The target is a bacterial DUF4276 family protein, or possibly one domain of it.

Target sequence: MIRVGLVAEGPSDWLALEELIRTVAPDADFLHLRPDMDNLTSRSPYGWKGVRAWCREMGPLLETFLSGIPGLPLDFLVIHVDCSMAHNLGISYPCPPADTTSNALREAVTRDWLGRDSLPGFVVLATPSVSTDAWIVAALDDPPYQGSVPLECDLNVERELHRRRLLPLKGGEVKKPASRYQPIAKQMAQNIDKVCAACPEASRVRTEIVAAVSMRG

Starting binder sequence: MRRRRREMREVMEEYQELQRDVRKAIRNGEDPEEVIKQIKKLLKKAKKFLKESKKEGGMSEEIKFLKLMIFLLKIVLVYLLKRRRRRKRRRR

Here is the predicted structure of the unmutated complex.
Amino acid sequence: MIRVGLVAEGPSDWLALEELIRTVAPDADFLHLRPDMDNLTSRSPYGWKGVRAWCREMGPLLETFLSGIPGLPLDFLVIHVDCSMAHNLGISYPCPPADTTSNALREAVTRDWLGRDSLPGFVVLATPSVSTDAWIVAALDDPPYQGSVPLECDLNVERELHRRRLLPLKGGEVKKPASRYQPIAKQMAQNIDKVCAACPEASRVRTEIVAAVSMRG
Amino acid sequence: MRRRRREMREVMEEYQELQRDVRKAIRNGEDPEEVIKQIKKLLKKAKKFLKESKKEGGMSEEIKFLKLMIFLLKIVLVYLLKRRRRRKRRRR
Repeated sequence: MIRVGLVAEGPSDWLALEELIRTVAPDADFLHLRPDMDNLTSRSPYGWKGVRAWCREMGPLLETFLSGIPGLPLDFLVIHVDCSMAHNLGISYPCPPADTTSNALREAVTRDWLGRDSLPGFVVLATPSVSTDAWIVAALDDPPYQGSVPLECDLNVERELHRRRLLPLKGGEVKKPASRYQPIAKQMAQNIDKVCAACPEASRVRTEIVAAVSMRG
Repeated sequence: MRRRRREMREVMEEYQELQRDVRKAIRNGEDPEEVIKQIKKLLKKAKKFLKESKKEGGMSEEIKFLKLMIFLLKIVLVYLLKRRRRRKRRRR
């Protein structure tokens, strides 16, 4: 059994990531390291600031952390942050190409947040250009969505999920409750080749998941 | 005087036993209730010891270790609480 730790901006992101990982390791087990319900007395920043806080605290301890969880050792970590926040770090490149901002953000996370010269092989950074919603939209096939190329540069993917009645709108904002997001994340995984063809970051992340699973031995 | 060393030794022994108990409960699909109680008790002890260590100007490395232990215990606790919720829903 492969056990994966997930550090993500929000619950919909870990749902998408879990299904992506299951395309490589179908029986994978997950620990939600961030976000999780603020259980006990923990208070953590929301969104990308929460991911940054986690990275700054745990960066020096990553190797010890993997083996140190009592009874639940991890095989690898996936850390997620959307490129939509990259401008807060002074990183802003045109999309397309989809990978320019993503590459720069991964360098910043590695060096500035994790405090490392290079990313350990047991860490996978997932930095989609806009959001993981592009991965969901890429999997739609009745009819396929005709969007930006690559689809990870499309600014309307969230609105498209609402237009198709897959996600609700509340107060002018598209909401992503787990009861709605889990099924469409599973559908995404069923069409994973189509997703990877349209979404360079999804393809890159999946390739790194394959490598991380293989390192488990 | 020697109370502090004894308390640290006890915390470490409980932590090692907990690793085995968590692994066993997960492997056998057992009700995690007793392990959850063990984690809550150990977490309370570790937090109290950390607070006392900070007040007395305790060793930096001991404080770092206790902070890490508390963090790891919280992760396991959350995992098991979710597992317990799933078991209760299946019974109903």

All structures and binding effects described here come from computation, not measurement.

## Variant 1

Tyr15→Asn + Ile26→Tyr appears highly detrimental to predicted binding. Both positions lie in helix 1 of the binder. In the starting design, which is the initial reference, Tyr15 hydrogen-bonds to the backbone of target Gly68 and rests against target Pro70, while Ile26 contacts target Leu72. The variant cannot be placed reliably on the target. Asparagine may be too short to replace the tyrosine, or the new ring at position 26 too bulky, but the effects cannot be separated.

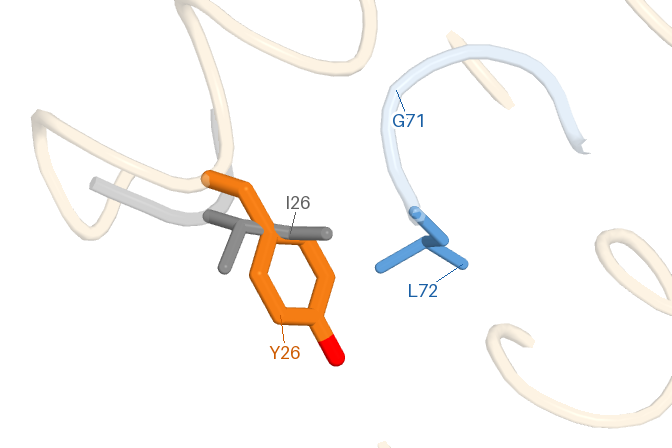
Ile26→Tyr near target Gly71 and Leu72, with the variant laid onto the earlier design's pose (old side chain gray, new side chain orange, target residues blue). Only one of the repeated predictions is pictured each time, with dashes for its possible hydrogen bonds; a bond that most other predictions lack is treated as absent in the text.

## Variant 2

According to the prediction, Val78→Leu makes the binder no better or worse at holding the target. In binder helix 3, Val78 only grazes target Asp36, whereas the longer leucine lies against Met37 in the same target loop. The nonpolar pairing is chemically reasonable but brings no evident gain, and the reference is unchanged.

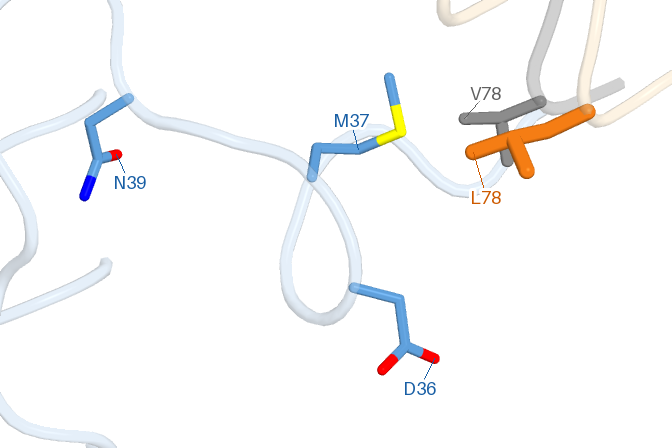
Val78→Leu with target Asp36, Met37 and Asn39.

## Variant 3

Given Lys64→Phe + Phe71→Leu, the variant is expected to surpass the reference in binding the target. Both changes are in binder helix 3. Lys64 has no stable contact, whereas Phe64 packs against target Leu61. Leu71 keeps the contact that Phe71 makes with target Met58 but gives up target Phe65. Added hydrophobic burial at position 64 is a plausible source of the gain, although neither change is tested alone. Both are carried forward in the new reference.

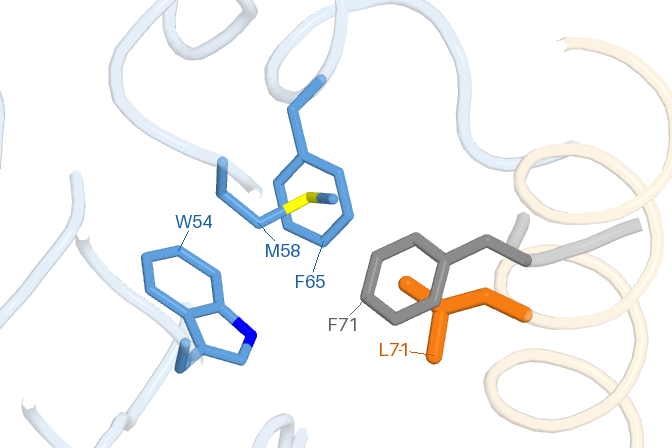
Phe71→Leu with target Trp54, Met58 and Phe65.

## Variant 4

Leu71→Ala + Ile75→Phe appears strongly detrimental to computed binding. In the reference, binder Leu71 contacts target Met58, and binder Ile75 sits within a hydrophobic patch formed by target Leu31, Leu33, Met37, Phe65 and Ile69. No dependable pose is found for the variant, which is discarded. Alanine may leave a gap, phenylalanine may crowd a site that isoleucine already fills, or both.

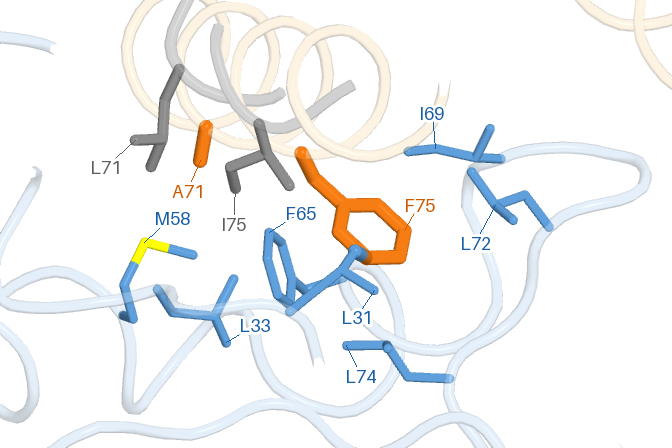
Leu71→Ala + Ile75→Phe with target Leu31, Leu33, Met58, Phe65 and Ile69.

## Variant 5

According to the prediction, Leu68→Gln + Lys82→Gln leaves the binder's hold on the target about the same. In binder helix 3, Leu68 only brushes target Leu61, while Gln68 packs against and hydrogen-bonds to target Thr64. Position 82 stays marginal, with lysine just reaching target His32 and glutamine skimming target Phe30, Leu31 and His32.

The pose shifts, so that binder Leu71 gains target Leu61, Thr64 and Phe65. Meanwhile binder Tyr15 and Gln19 leave target Pro70, and the hydrogen bond from Tyr15 to target Gly68 breaks. Gains on helix 3 seem to balance losses on helix 1, and neither change is kept.

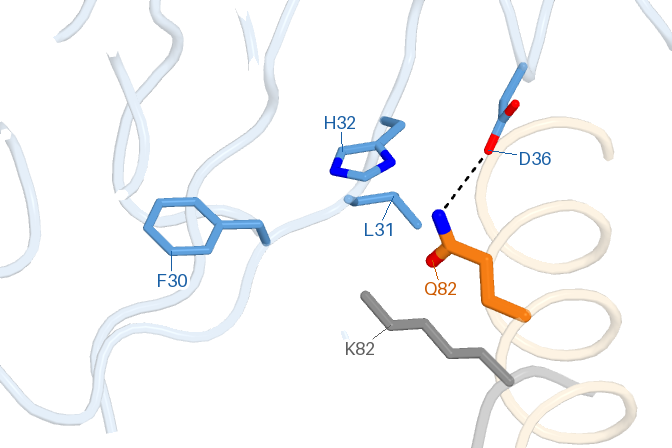
Lys82→Gln with target Phe30, Leu31, His32 and Asp36.

## Variant 6

Given Leu68→Gln alone, the variant is expected to fall short of the reference in binding. Binder Gln68 again hydrogen-bonds to target Thr64, and the pose again shifts. Binder Leu71 gains target Thr64 and Phe65 and binder Leu72 gains target Thr64, but helix 1 loses the same contacts with target Gly68 and Pro70. The new hydrogen bond apparently does not repay that loss. Comparison with variant 5 suggests that Lys82→Gln compensates in this shifted pose. The reference stands.

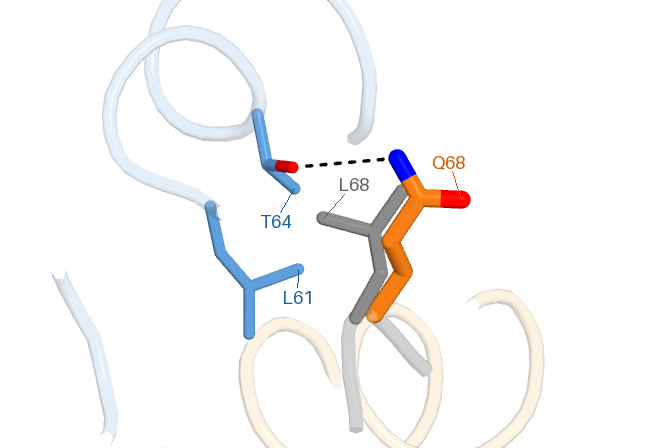
Leu68→Gln with target Leu61 and Thr64, the old binder laid onto the new pose.

## Variant 7

Tyr15→Asn + Ile26→Gln appears very damaging to predicted binding. The variant removes the binder tyrosine that engages target Gly68 and Pro70 and puts a polar group where isoleucine meets target Leu72. As in variant 1, the model settles on no reliable pose, and the changes are dropped. Suspicion falls on the shared Tyr15→Asn, but both variants also replace Ile26, so the cause remains open.

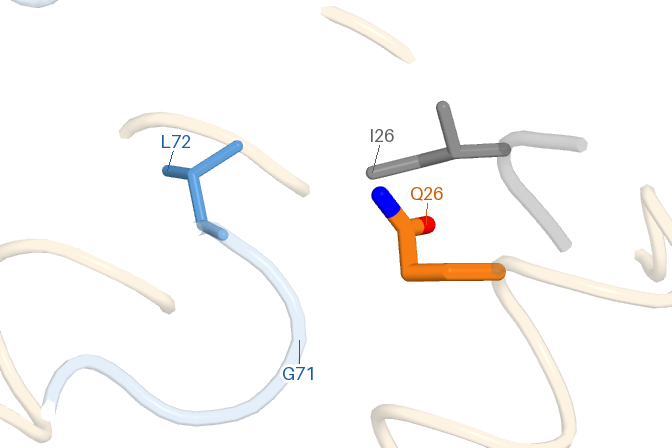
Ile26→Gln with target Gly71 and Leu72.

## Variant 8

According to the prediction, Gln19→Gly makes the binder much better at holding the target. Gln19, in binder helix 1, packs against target Pro70, whereas glycine only lightly touches target Pro70 and Gly71. Elsewhere, binder Ile75 and Val78 gain target Pro35, while binder Leu72 loses target Ile69 and binder Ile75 loses target Phe65.

Glycine usually destabilizes a helix, but here removing the side chain may let the binder settle more comfortably against the target's Pro70 loop. The contacts alone do not explain the size of the gain. This variant becomes the reference.

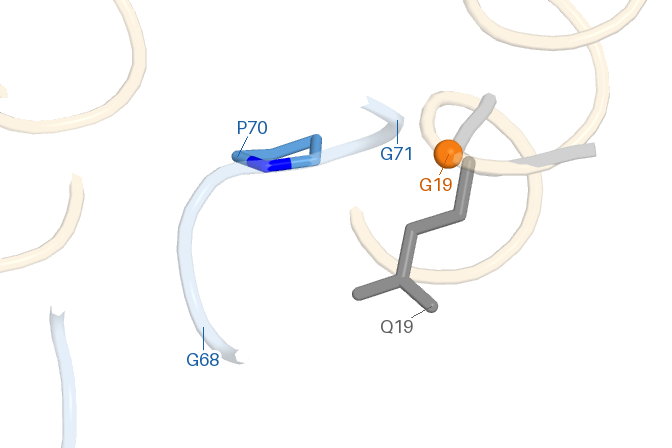
Gln19→Gly with target Gly68, Pro70 and Gly71.

## Variant 9

Given Ile26→Val, the variant is expected to roughly equal the reference in binding. The shorter side chain in binder helix 1 trades packing on target Leu72 for glancing contacts with that residue and target Arg3, and binder Leu71 picks up target Leu40. Close packing at position 26 thus seems dispensable, at least when the residue stays small and nonpolar. The change is not adopted.

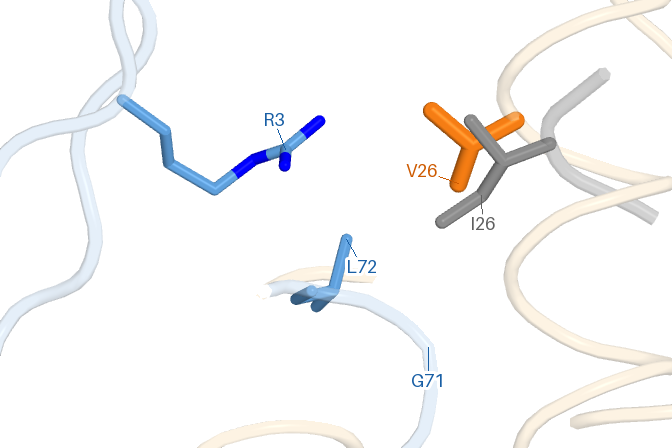
Ile26→Val with target Arg3, Gly71 and Leu72.

## Variant 10

Lys82→Gln appears detrimental to modelled binding. In the present reference, binder Lys82 hydrogen-bonds to target His32 and forms a salt bridge with target Asp38. Glutamine preserves the hydrogen bond but, being neutral, cannot form the salt bridge, and binder Ile75 and Val78 lose target Pro35. The contrast with variant 5, where the replaced lysine is hardly engaged, suggests that the charge matters once it has an acidic partner. Lysine is retained.

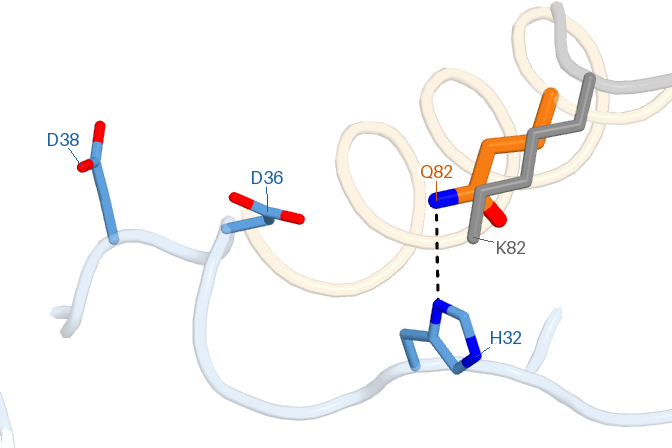
Lys82→Gln with target His32, Asp36 and Asp38.

## Variant 11

According to the prediction, Arg23→Leu makes the binder far worse at holding the target. Arg23, in binder helix 1, lies against target Gly71, and with leucine the complex has no trustworthy pose. A long, flexible, charged side chain may suit this loop better than a branched hydrophobic one, though so modest a contact hardly explains the effect. Arginine stays.

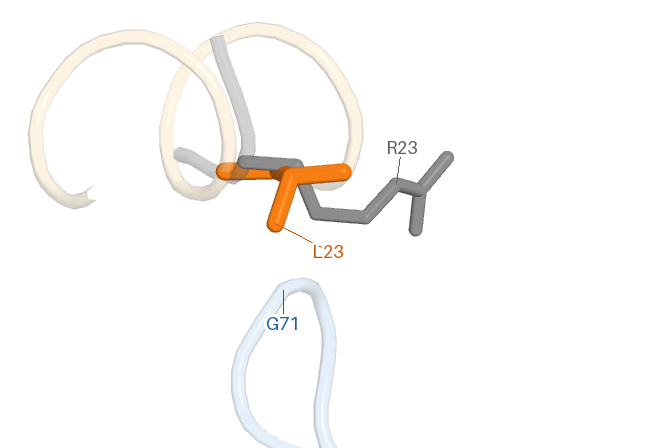
Arg23→Leu with target Gly71.

## Variant 12

Given Lys82→Ile, the variant is expected to fall far short of the reference in binding. Isoleucine supplies neither the hydrogen bond to target His32 nor the salt bridge to target Asp38, and it finds no lasting contact. Binder Leu72 gains target Gly68, but binder Arg23 loses target Gly71, and the contacts with target Pro35 disappear. Together with variant 10, this suggests that both charge and hydrogen bonding contribute at position 82. The change is rejected.

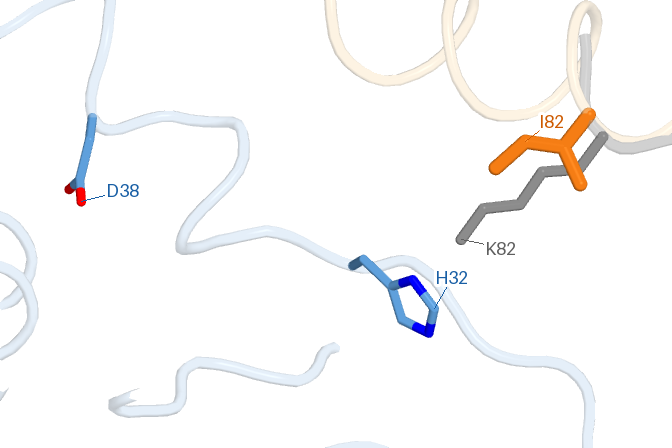
Lys82→Ile with target His32 and Asp38.

## Variant 13

Val22→Ser appears severely detrimental to predicted binding. Val22, in binder helix 1, nestles against target Gly71 and Leu72, and the serine variant cannot be positioned with confidence. A smaller, polar side chain probably covers this nonpolar stretch of loop poorly. Valine is kept.

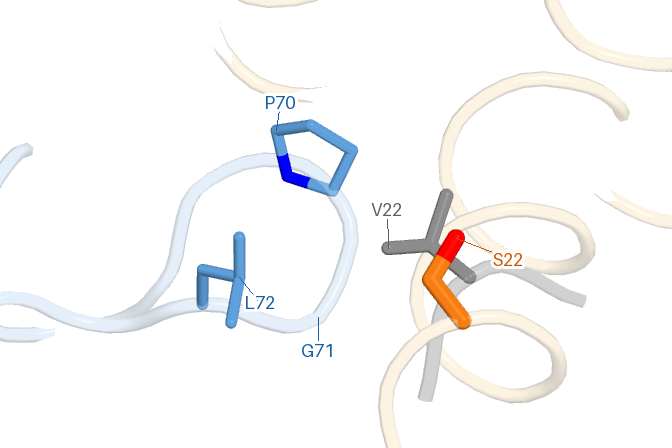
Val22→Ser with target Pro70, Gly71 and Leu72.

## Variant 14

According to the prediction, Arg6→Gly + Tyr79→His weakens the binder's hold on the target. Position 6, early in binder helix 1, makes no persistent contact in either form. Tyr79, in binder helix 3, hydrogen-bonds to target Asp29 and packs against target Asp29, Leu31 and Leu72. Histidine keeps these interactions except for the packing on Asp29.

Binder Ile75 gains target Met37 and Phe65 and binder Lys82 forms a salt bridge with target Asp36, while the contacts with target Pro35 are lost. The smaller ring is the likelier cause, though this variant does not isolate it. Neither change is kept.

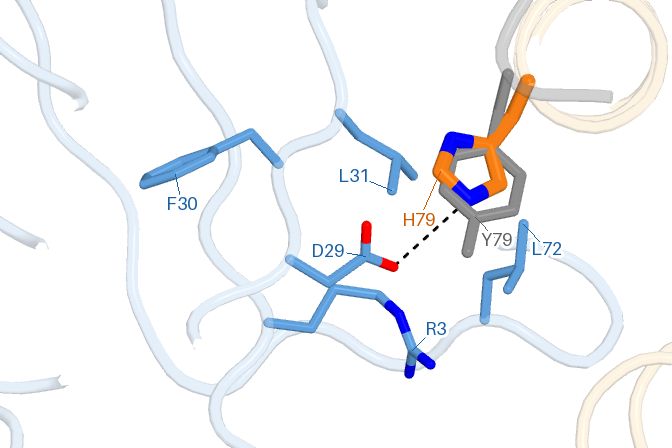
Tyr79→His with target Arg3, Asp29, Phe30, Leu31 and Leu72.

## Variant 15

Given Tyr79→His + Arg92→Gln, the variant is expected to bind less well than the reference. The binder's terminal residue 92 has no steady partner before or after. Binder His79 still contacts target Leu31 and Leu72 but now loses target Asp29 altogether. Binder Ile75 gains target Phe65 and binder Lys82 pairs with target Asp36, while binder Leu71 leaves target Met58 and the target Pro35 contacts again vanish. The recurrence points toward the histidine, and the reference is unchanged.

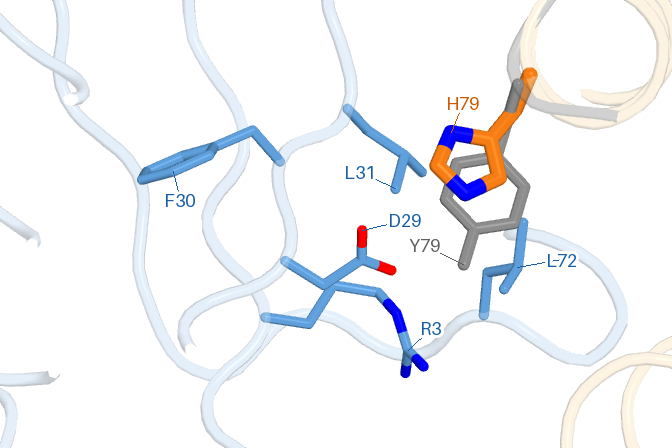
Tyr79→His with target Arg3, Asp29, Phe30, Leu31 and Leu72.

## Variant 16

Tyr79→His alone appears detrimental to computed binding. Binder His79 keeps the hydrogen bond to target Asp29 and the contacts with target Leu31 and Leu72, but no longer packs against Asp29. Binder Arg23 loses target Gly71, and binder Ile75 and Val78 lose target Pro35. This change is therefore sufficient for a decline like those of variants 14 and 15. Because the decline occurs with or without the hydrogen bond, tyrosine's larger, less polar ring probably matters. Tyrosine is retained.

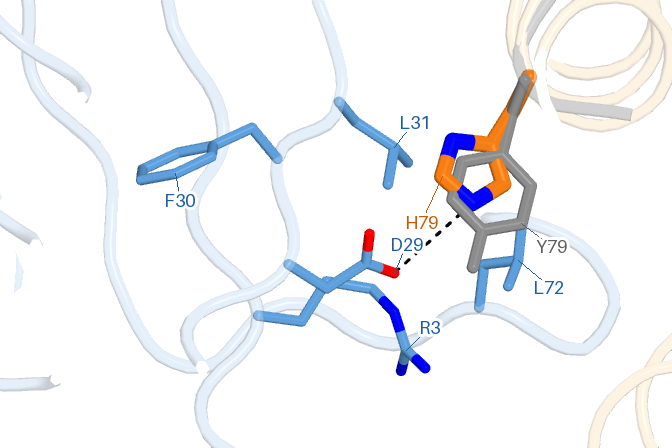
Tyr79→His with target Arg3, Asp29, Phe30, Leu31 and Leu72.

## Variant 17

According to the prediction, Leu72→Phe + Val78→Ile makes the binder better at holding the target. In binder helix 3, Leu72 contacts only target Phe65, whereas Phe72 spreads across target Thr64, Phe65, Gly68 and Ile69. Position 78 moves from target Pro35 and Asp38 to the more hydrophobic Met37. Binder Ile26 loses target Leu72 and binder Ile75 loses target Pro35, so these contacts are evidently not essential.

The aromatic ring plausibly exploits the room beside target Gly68, which has no side chain, but the contributions of the two changes are unresolved. Both are carried forward.

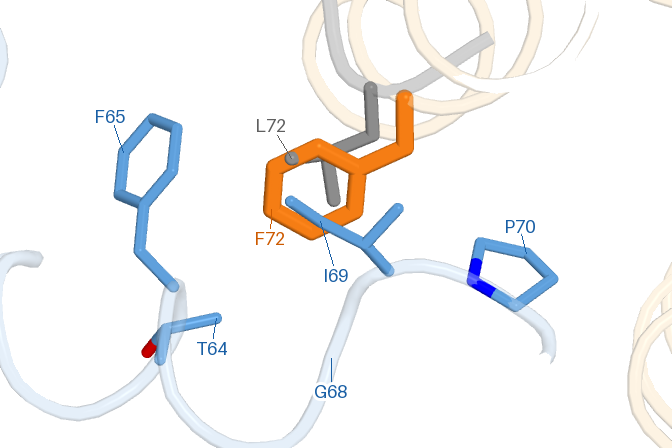
Leu72→Phe with target Thr64, Phe65, Gly68, Ile69 and Pro70.

## Final design

Variant 17 is the best design overall and carries Gln19→Gly + Lys64→Phe + Phe71→Leu + Leu72→Phe + Val78→Ile. It is predicted to bind far better than the starting design, and its interface is modelled with confidence.

Final binder sequence: MRRRRREMREVMEEYQELGRDVRKAIRNGEDPEEVIKQIKKLLKKAKKFLKESKKEGGMSEEIFFLKLMILFLKIVLIYLLKRRRRRKRRRR

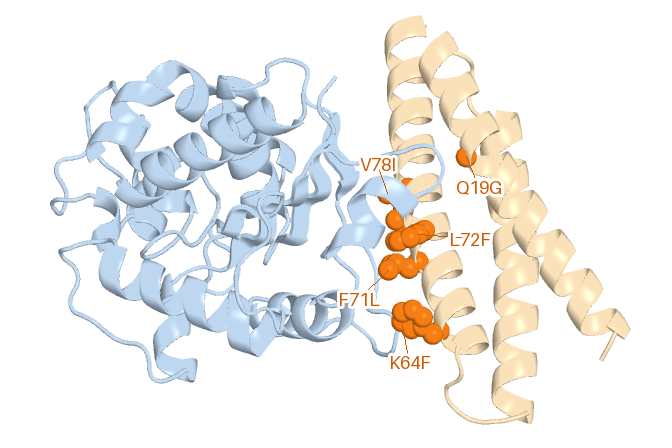
The whole final complex, with the target pale blue, the binder pale orange and the side chains that differ from the start as orange spheres.

## What the predictions favor

The predictions favor a hydrophobic face on binder helix 3, with Ile75 against target Leu31, Leu33, Met37 and Ile69. Around it, binder Phe64 covers target Leu61, Phe72 spans target Thr64, Phe65, Gly68 and Ile69, and the aliphatic Leu71, Val76 and Ile78 meet target Met37, Leu40, Met58, Pro70 and Leu72. The new residues on this face arrive in pairs, so their individual value is uncertain. Further along, binder position 79 prefers tyrosine beside target Asp29 and Leu31, and position 82 prefers a lysine that reaches target His32 and an aspartate, Asp36 in the final model.

On binder helix 1, the predictions favor a close fit to the target segment from Gly68 to Leu72, with glycine at position 19, a small hydrophobe at 22 and arginine at 23. Binder Tyr15 hydrogen-bonds to the backbone of target Gly68 and joins binder Leu18 against target Pro70, while position 26 accepts isoleucine or valine.

The binder changes to avoid are serine at 22, leucine at 23, histidine at 79, a neutral residue at 82 once its salt bridge is formed, and glutamine alone at 68, which draws helix 1 off its contacts. Also disfavored are Leu71→Ala + Ile75→Phe, and Tyr15→Asn combined with tyrosine or glutamine at 26.